Biochemist: The target is a DUF5611 domain-containing protein, with this sequence: MQEYPIKRGLTKDLETRAVSELKNCFGVAPEKTGKGYRIAFGALKRLDVIIGAGGKTVTIDTESDLSATDVVIIDTNKRFRKFLDAVTGFSTKERVKRAKSAAEG

The starting design is a 72-residue minibinder: GRSEEEALRDILRRFDAGEVSEEEFLRFLETSDPELRALYRRYRKEMRTNPLAQDYFFDDLEELIEEYERQQ

How does it sit on the target?

Structural biologist: The structures and binding outcomes here are all computed predictions, not measurements. The binder's first two helices lie against the target helix carrying I74, K78 and R81. Its third reaches target D70 and S64, while its fourth runs from target Y4 and F80 across to T92 and V96.

Biochemist: What happens when the binder gets the swaps E22D and Q54M?

Structural biologist: Predicted affinity is far lower. D22 gains a salt bridge to target K78 but remains near the like charge of D75. M54 rests against target I74 and N77, giving up glutamine's hydrogen bonds to N77 and R81. Either swap, or their combination, could be responsible, and the start remains the working design.

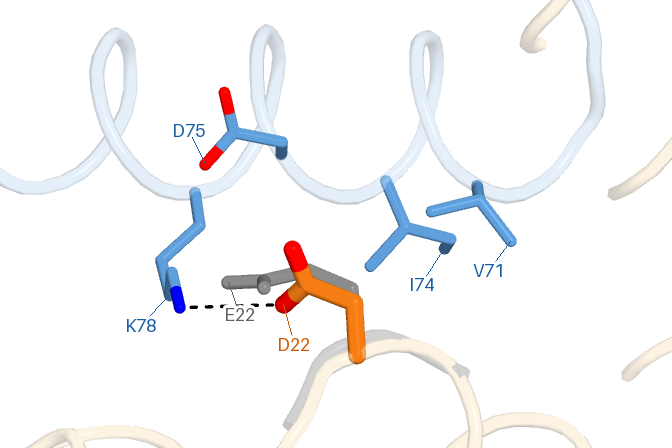
E22D beside target I74, D75 and K78, with the old side chain gray, the new one orange and target residues blue. Only one of the repeated predictions is pictured each time, with dashes for its possible hydrogen bonds; some don't hold up in repeat predictions, and the text doesn't count them.

Biochemist: And D16E with F58I?

Structural biologist: That variant ranks far lower. The longer E16 loses the salt bridge to target R81, and residue 58 leaves R81 for T92. Binder F15 also loses its contact with target I74 and its backbone hydrogen bond to K78, suggesting that the first helix sits less well.

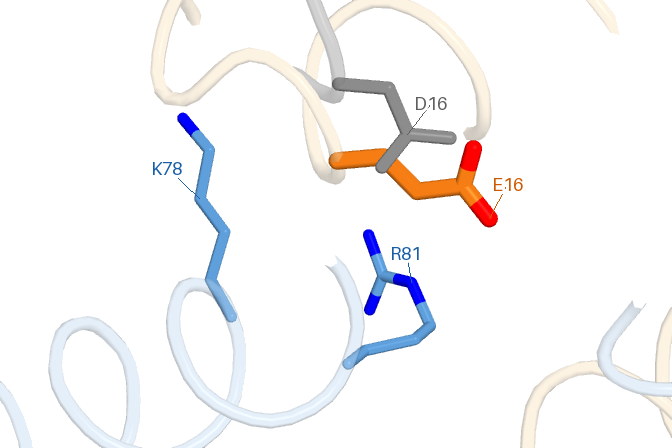
D16E with target K78 and R81.

Biochemist: What about L52Q with Q54M?

Structural biologist: The pair is predicted to stabilize the complex and becomes the working design. In the fourth helix, Q52 trades leucine's hydrophobic contacts with target I60 and F80 for a hydrogen bond to Y4. M54 now lies along target I74, N77, K78 and R81, where flexible methionine may suit the long side chains. Since Q54M also appears in a much poorer variant, its value may depend on its partner.

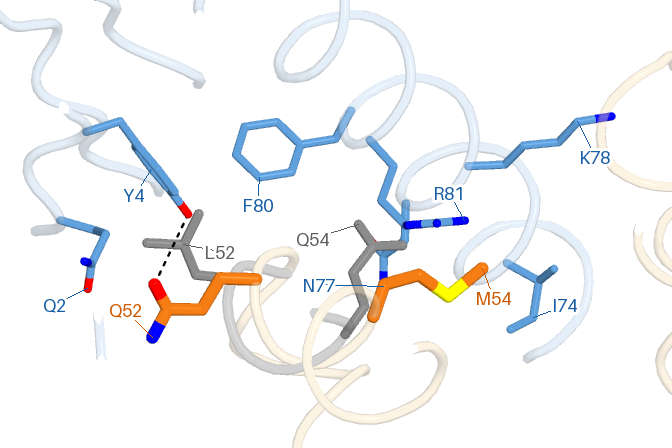
Q54M and L52Q among target Y4, I74, N77, K78 and R81.

Biochemist: From there, how do D16E and E22D fare?

Structural biologist: They rank lower. Both acids keep their salt bridges, to target R81 and K78 respectively, but the shorter D22 no longer reaches target I74. That lost packing may contribute, even with the charges preserved.

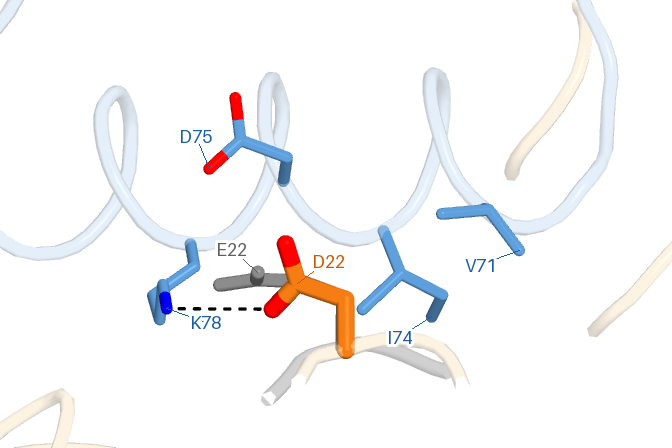
E22D near target I74, D75 and K78.

Biochemist: What do E23M and R48E do?

Structural biologist: They are predicted to destabilize the complex greatly. M23 adds packing against target V71, but E48 loses arginine's salt bridge to target D70, its contact with I73 and its hydrogen bonds to the L66 and A68 backbone. Reversing the charge beside an acid is the likelier cause.

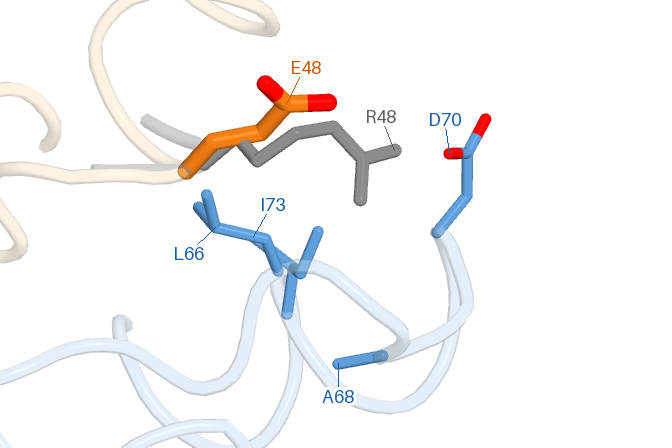
R48E with target L66, A68, D70 and I73.

Biochemist: Suppose the swaps are D16W and R44Y.

Structural biologist: Predicted affinity falls sharply. D16 and R44 form salt bridges with target R81 and D70 respectively, which neutral aromatic rings cannot replace. The variant has no reliable placement on the target, so its new contacts are unknown.

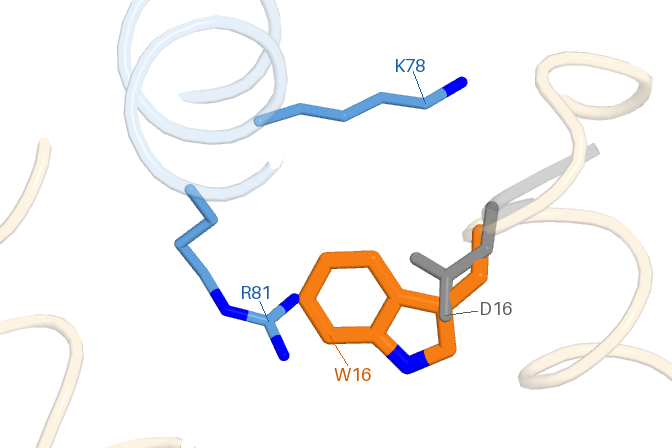
D16W near target K78 and R81, with the variant laid onto the earlier design's pose.

Biochemist: How about F15I and Y40F?

Structural biologist: The variant ranks much lower. I15 still touches target K78, but loses the backbone hydrogen bond to it and the packing against I74. Binder residue 40 only grazes the target either way, which points toward the missing phenylalanine at 15.

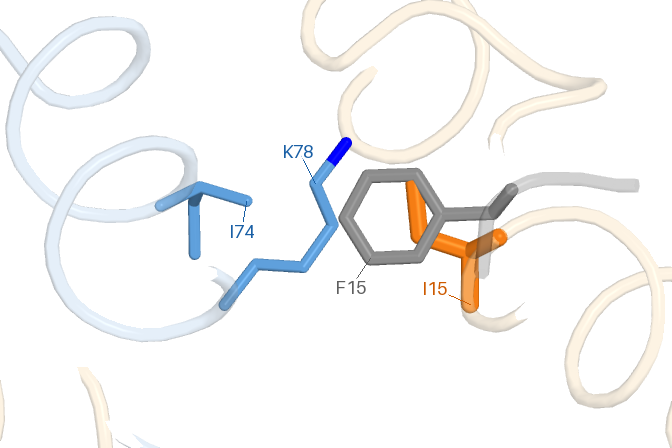
F15I beside target I74 and K78.

Biochemist: And F15E together with E66P?

Structural biologist: Predicted affinity is much lower. E15 makes a salt bridge with target K78 but gives up hydrophobic I74. Binder residue 66 has no lasting target contact before or after, though proline could disturb its helix.

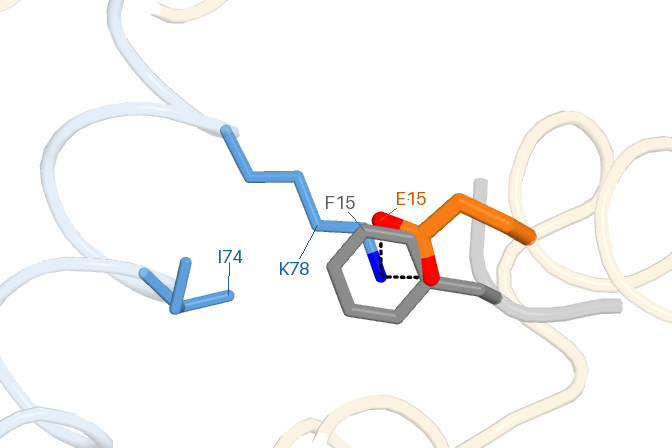
F15E next to target I74 and K78.

Biochemist: What comes of D55F and Y56T?

Structural biologist: The ranking is about the same, so the working design stays. The binder shifts, and residue 55 exchanges polar links to target R81, T92 and R95 for packing against L44, T62, N77 and F80. T56 loses tyrosine's contact with target V96. The new packing may offset those losses.

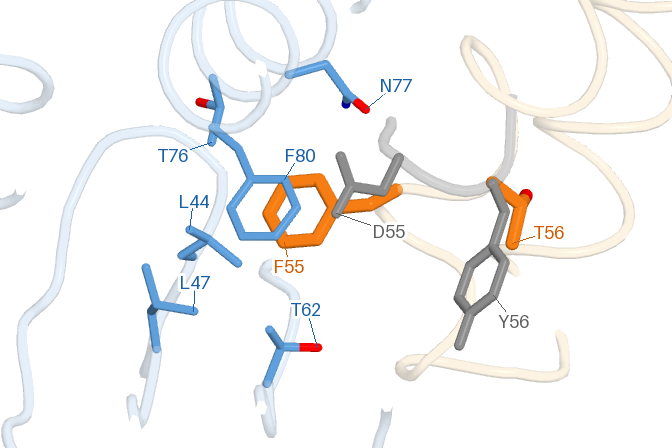
D55F and Y56T with target L44, T62, N77 and F80, the old binder laid onto the new pose.

Biochemist: What if D16E is paired with Q52A?

Structural biologist: Predicted affinity is essentially unchanged, and neither swap is kept. E16 retains the salt bridge to target R81, while A52 loses the hydrogen bond to target Y4 and only brushes the surface. That bond therefore seems dispensable.

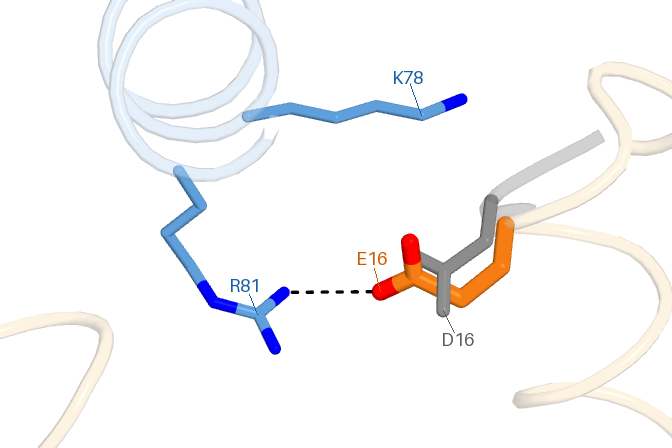
D16E alongside target K78 and R81.

Biochemist: And Q52V with D59Q?

Structural biologist: This variant ranks about level, leaving the working design in place. V52 replaces the hydrogen bond to target Y4 with packing against F80. Q59 keeps its contact with target V96 and adds K93. Both positions appear to have some latitude.

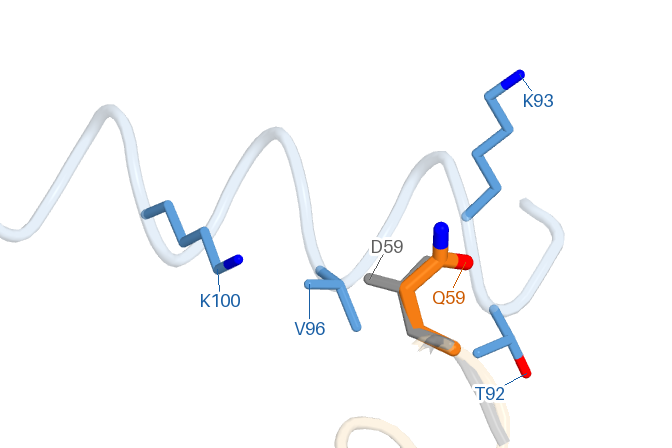
D59Q among target T92, K93, V96 and K100.

Biochemist: How does a variant with F15Y and D55L compare?

Structural biologist: It ranks far lower. Y15 keeps the ring's contacts and adds a hydrogen bond to the backbone of target I74. L55 touches target F80 but forfeits aspartate's links to R81, T92 and R95. Leucine may offer too little in exchange, although the tyrosine could also carry a cost.

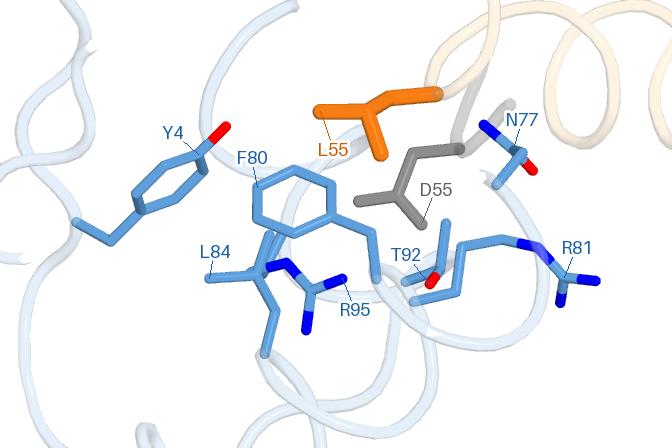
D55L with target F80, R81, T92 and R95.

Biochemist: What about M54A and D55M?

Structural biologist: A large destabilization of the complex is predicted. A54 reaches only target N77, losing I74, K78 and R81. M55 rests against target Y4 and T92 but cannot form aspartate's salt bridges. Packing and charge pairing disappear together, so their effects cannot be separated.

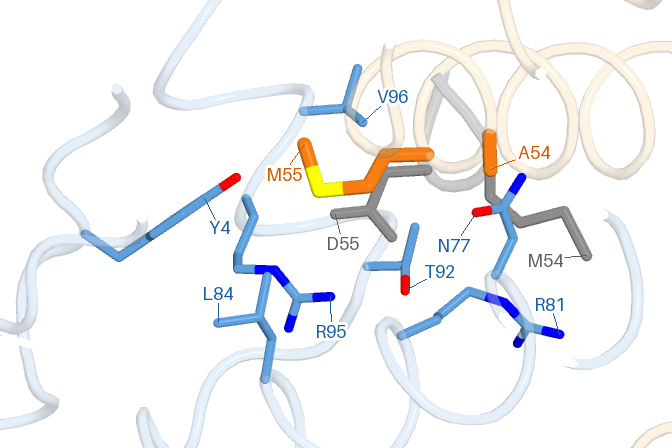
D55M and M54A near target Y4, N77, R81, T92 and R95.

Biochemist: And R48Y combined with D55F?

Structural biologist: Predicted affinity drops steeply. The binder shifts, and F55 again finds target L44, T62 and F80, but Y48 merely skims target L66, losing arginine's whole network. Because D55F is tolerated alongside Y56T, R48Y is the stronger suspect.

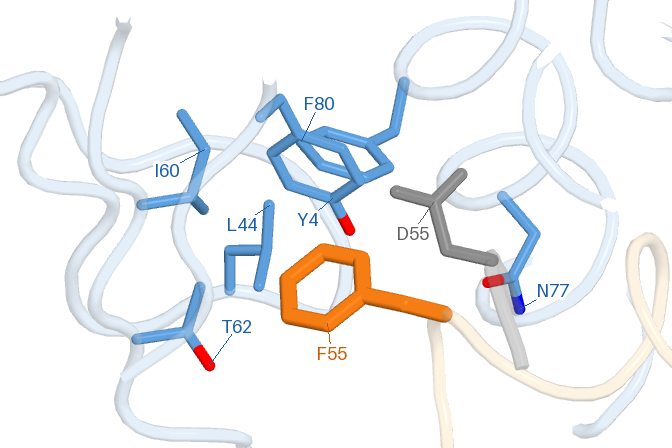
D55F with target L44, T62 and F80, the old binder laid onto the new pose.

Biochemist: Where do F15E and E22Y land?

Structural biologist: They rank far below the working design. Y22 spreads over target V71, I74, D75 and K78, and hydrogen bonds to D75. However, E15 again loses target I74 while pairing with K78, and binder D16 loses its salt bridge to target R81. Broader contact at 22 apparently does not compensate.

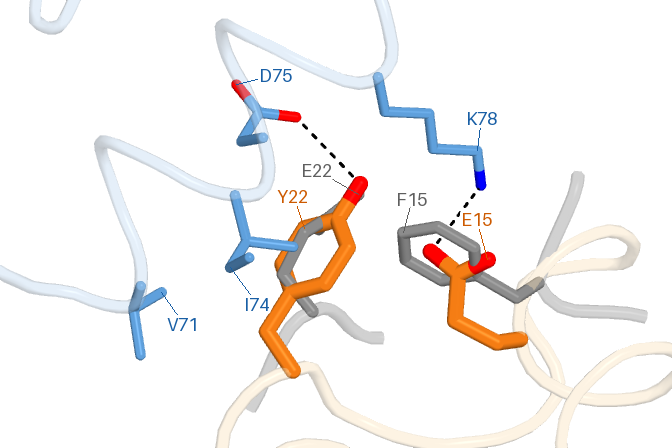
E22Y and F15E against target V71, I74, D75 and K78.

Biochemist: What is the effect of F15L and R44H?

Structural biologist: They are predicted to destabilize the complex strongly. L15 is hydrophobic, yet it too misses target I74. H44 hydrogen bonds to target D70 in place of arginine's salt bridge. Both changes plausibly matter.

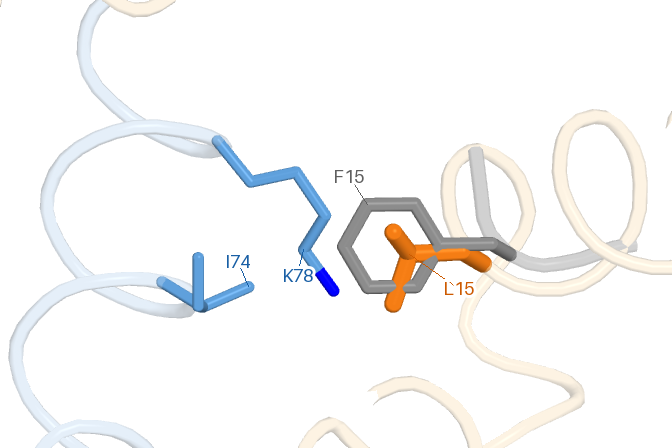
F15L beside target I74 and K78.

Biochemist: How about L26I with F58I?

Structural biologist: Predicted affinity is higher, and this becomes the working design. In the second helix, I26 touches target D70, V71 and I74, just as leucine does. In the fourth, I58 keeps target R81 and adds T92. The beta-branched side chains may fit better, but neither swap is isolated, and F58I fares far worse with D16E on the starting design.

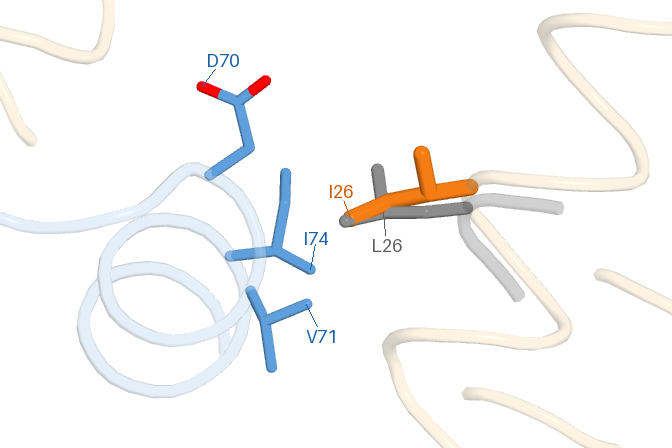
L26I against target D70, V71 and I74.

Biochemist: From that design, what do F15Y and I26L give?

Structural biologist: The variant ranks lower. Y15 hydrogen bonds to the backbone of target I74 but stops packing against that residue. Restoring L26 leaves its target partners unchanged, so the contacts cannot show whether the reversal contributes.

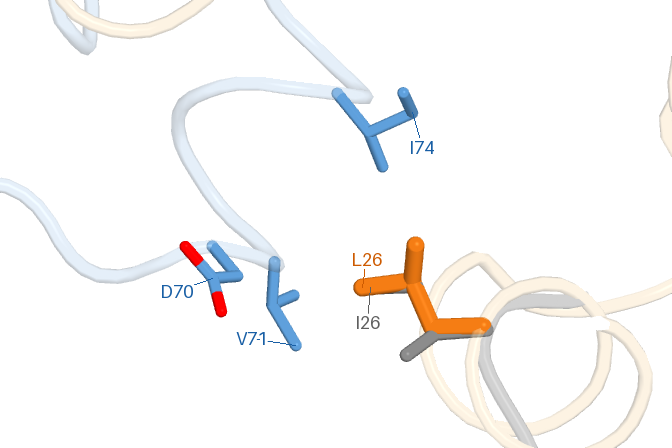
I26L with target D70, V71 and I74.

Biochemist: And Y40H with E66R?

Structural biologist: Predicted affinity hardly moves, and the swaps are not carried forward. H40 loses tyrosine's faint contacts with target D70 and I74, while R66 puts a positive charge near target K93. Both sit at the margin of the interface, which may explain the tolerance.

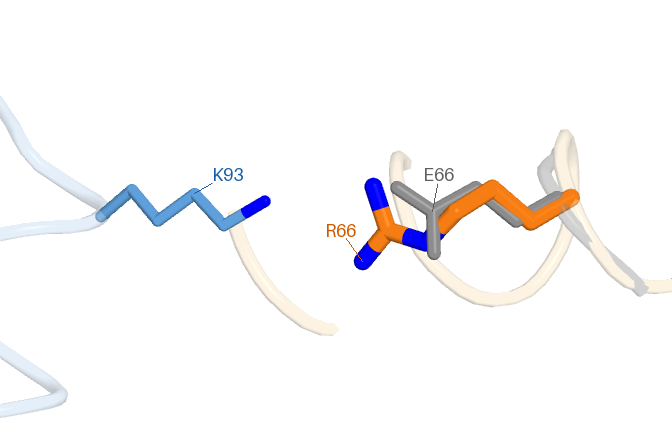
E66R near target K93.

Biochemist: Which design is best overall?

Structural biologist: The one carrying L26I, L52Q, Q54M and F58I. It ranks higher than the start, and its interface is predicted with confidence. Its sequence is: GRSEEEALRDILRRFDAGEVSEEEFIRFLETSDPELRALYRRYRKEMRTNPQAMDYFIDDLEELIEEYERQQ

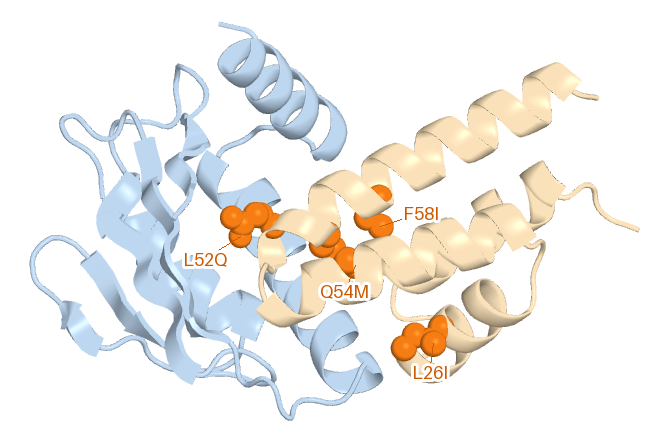
The whole final complex, with the target pale blue, the binder pale orange and side chains that differ from the start as orange spheres.

Biochemist: So what does this target want from a binder?

Structural biologist: The predictions favor hydrophobic packing around target I74, flanked by complementary charges. On the binder, that means phenylalanine at 15, isoleucine at 26, arginines at 44 and 48 facing target D70, and an acid at 16 facing target R81. Glutamate looks preferable to aspartate at 22.

Along the binder's fourth helix, they favor methionine at 54 and isoleucine at 58 in this context. Aspartate at 55 suits target T92 and R95, though phenylalanine paired with T56 is tolerated in a shifted pose. Binder positions 40, 52 and 59 seem more forgiving.

They argue against replacing binder F15, R44 or R48, shrinking M54, or putting leucine or methionine at 55. Because the swaps come in pairs, each preference is an inference, but a new polar bond seems a poor trade for the ring's packing against target I74.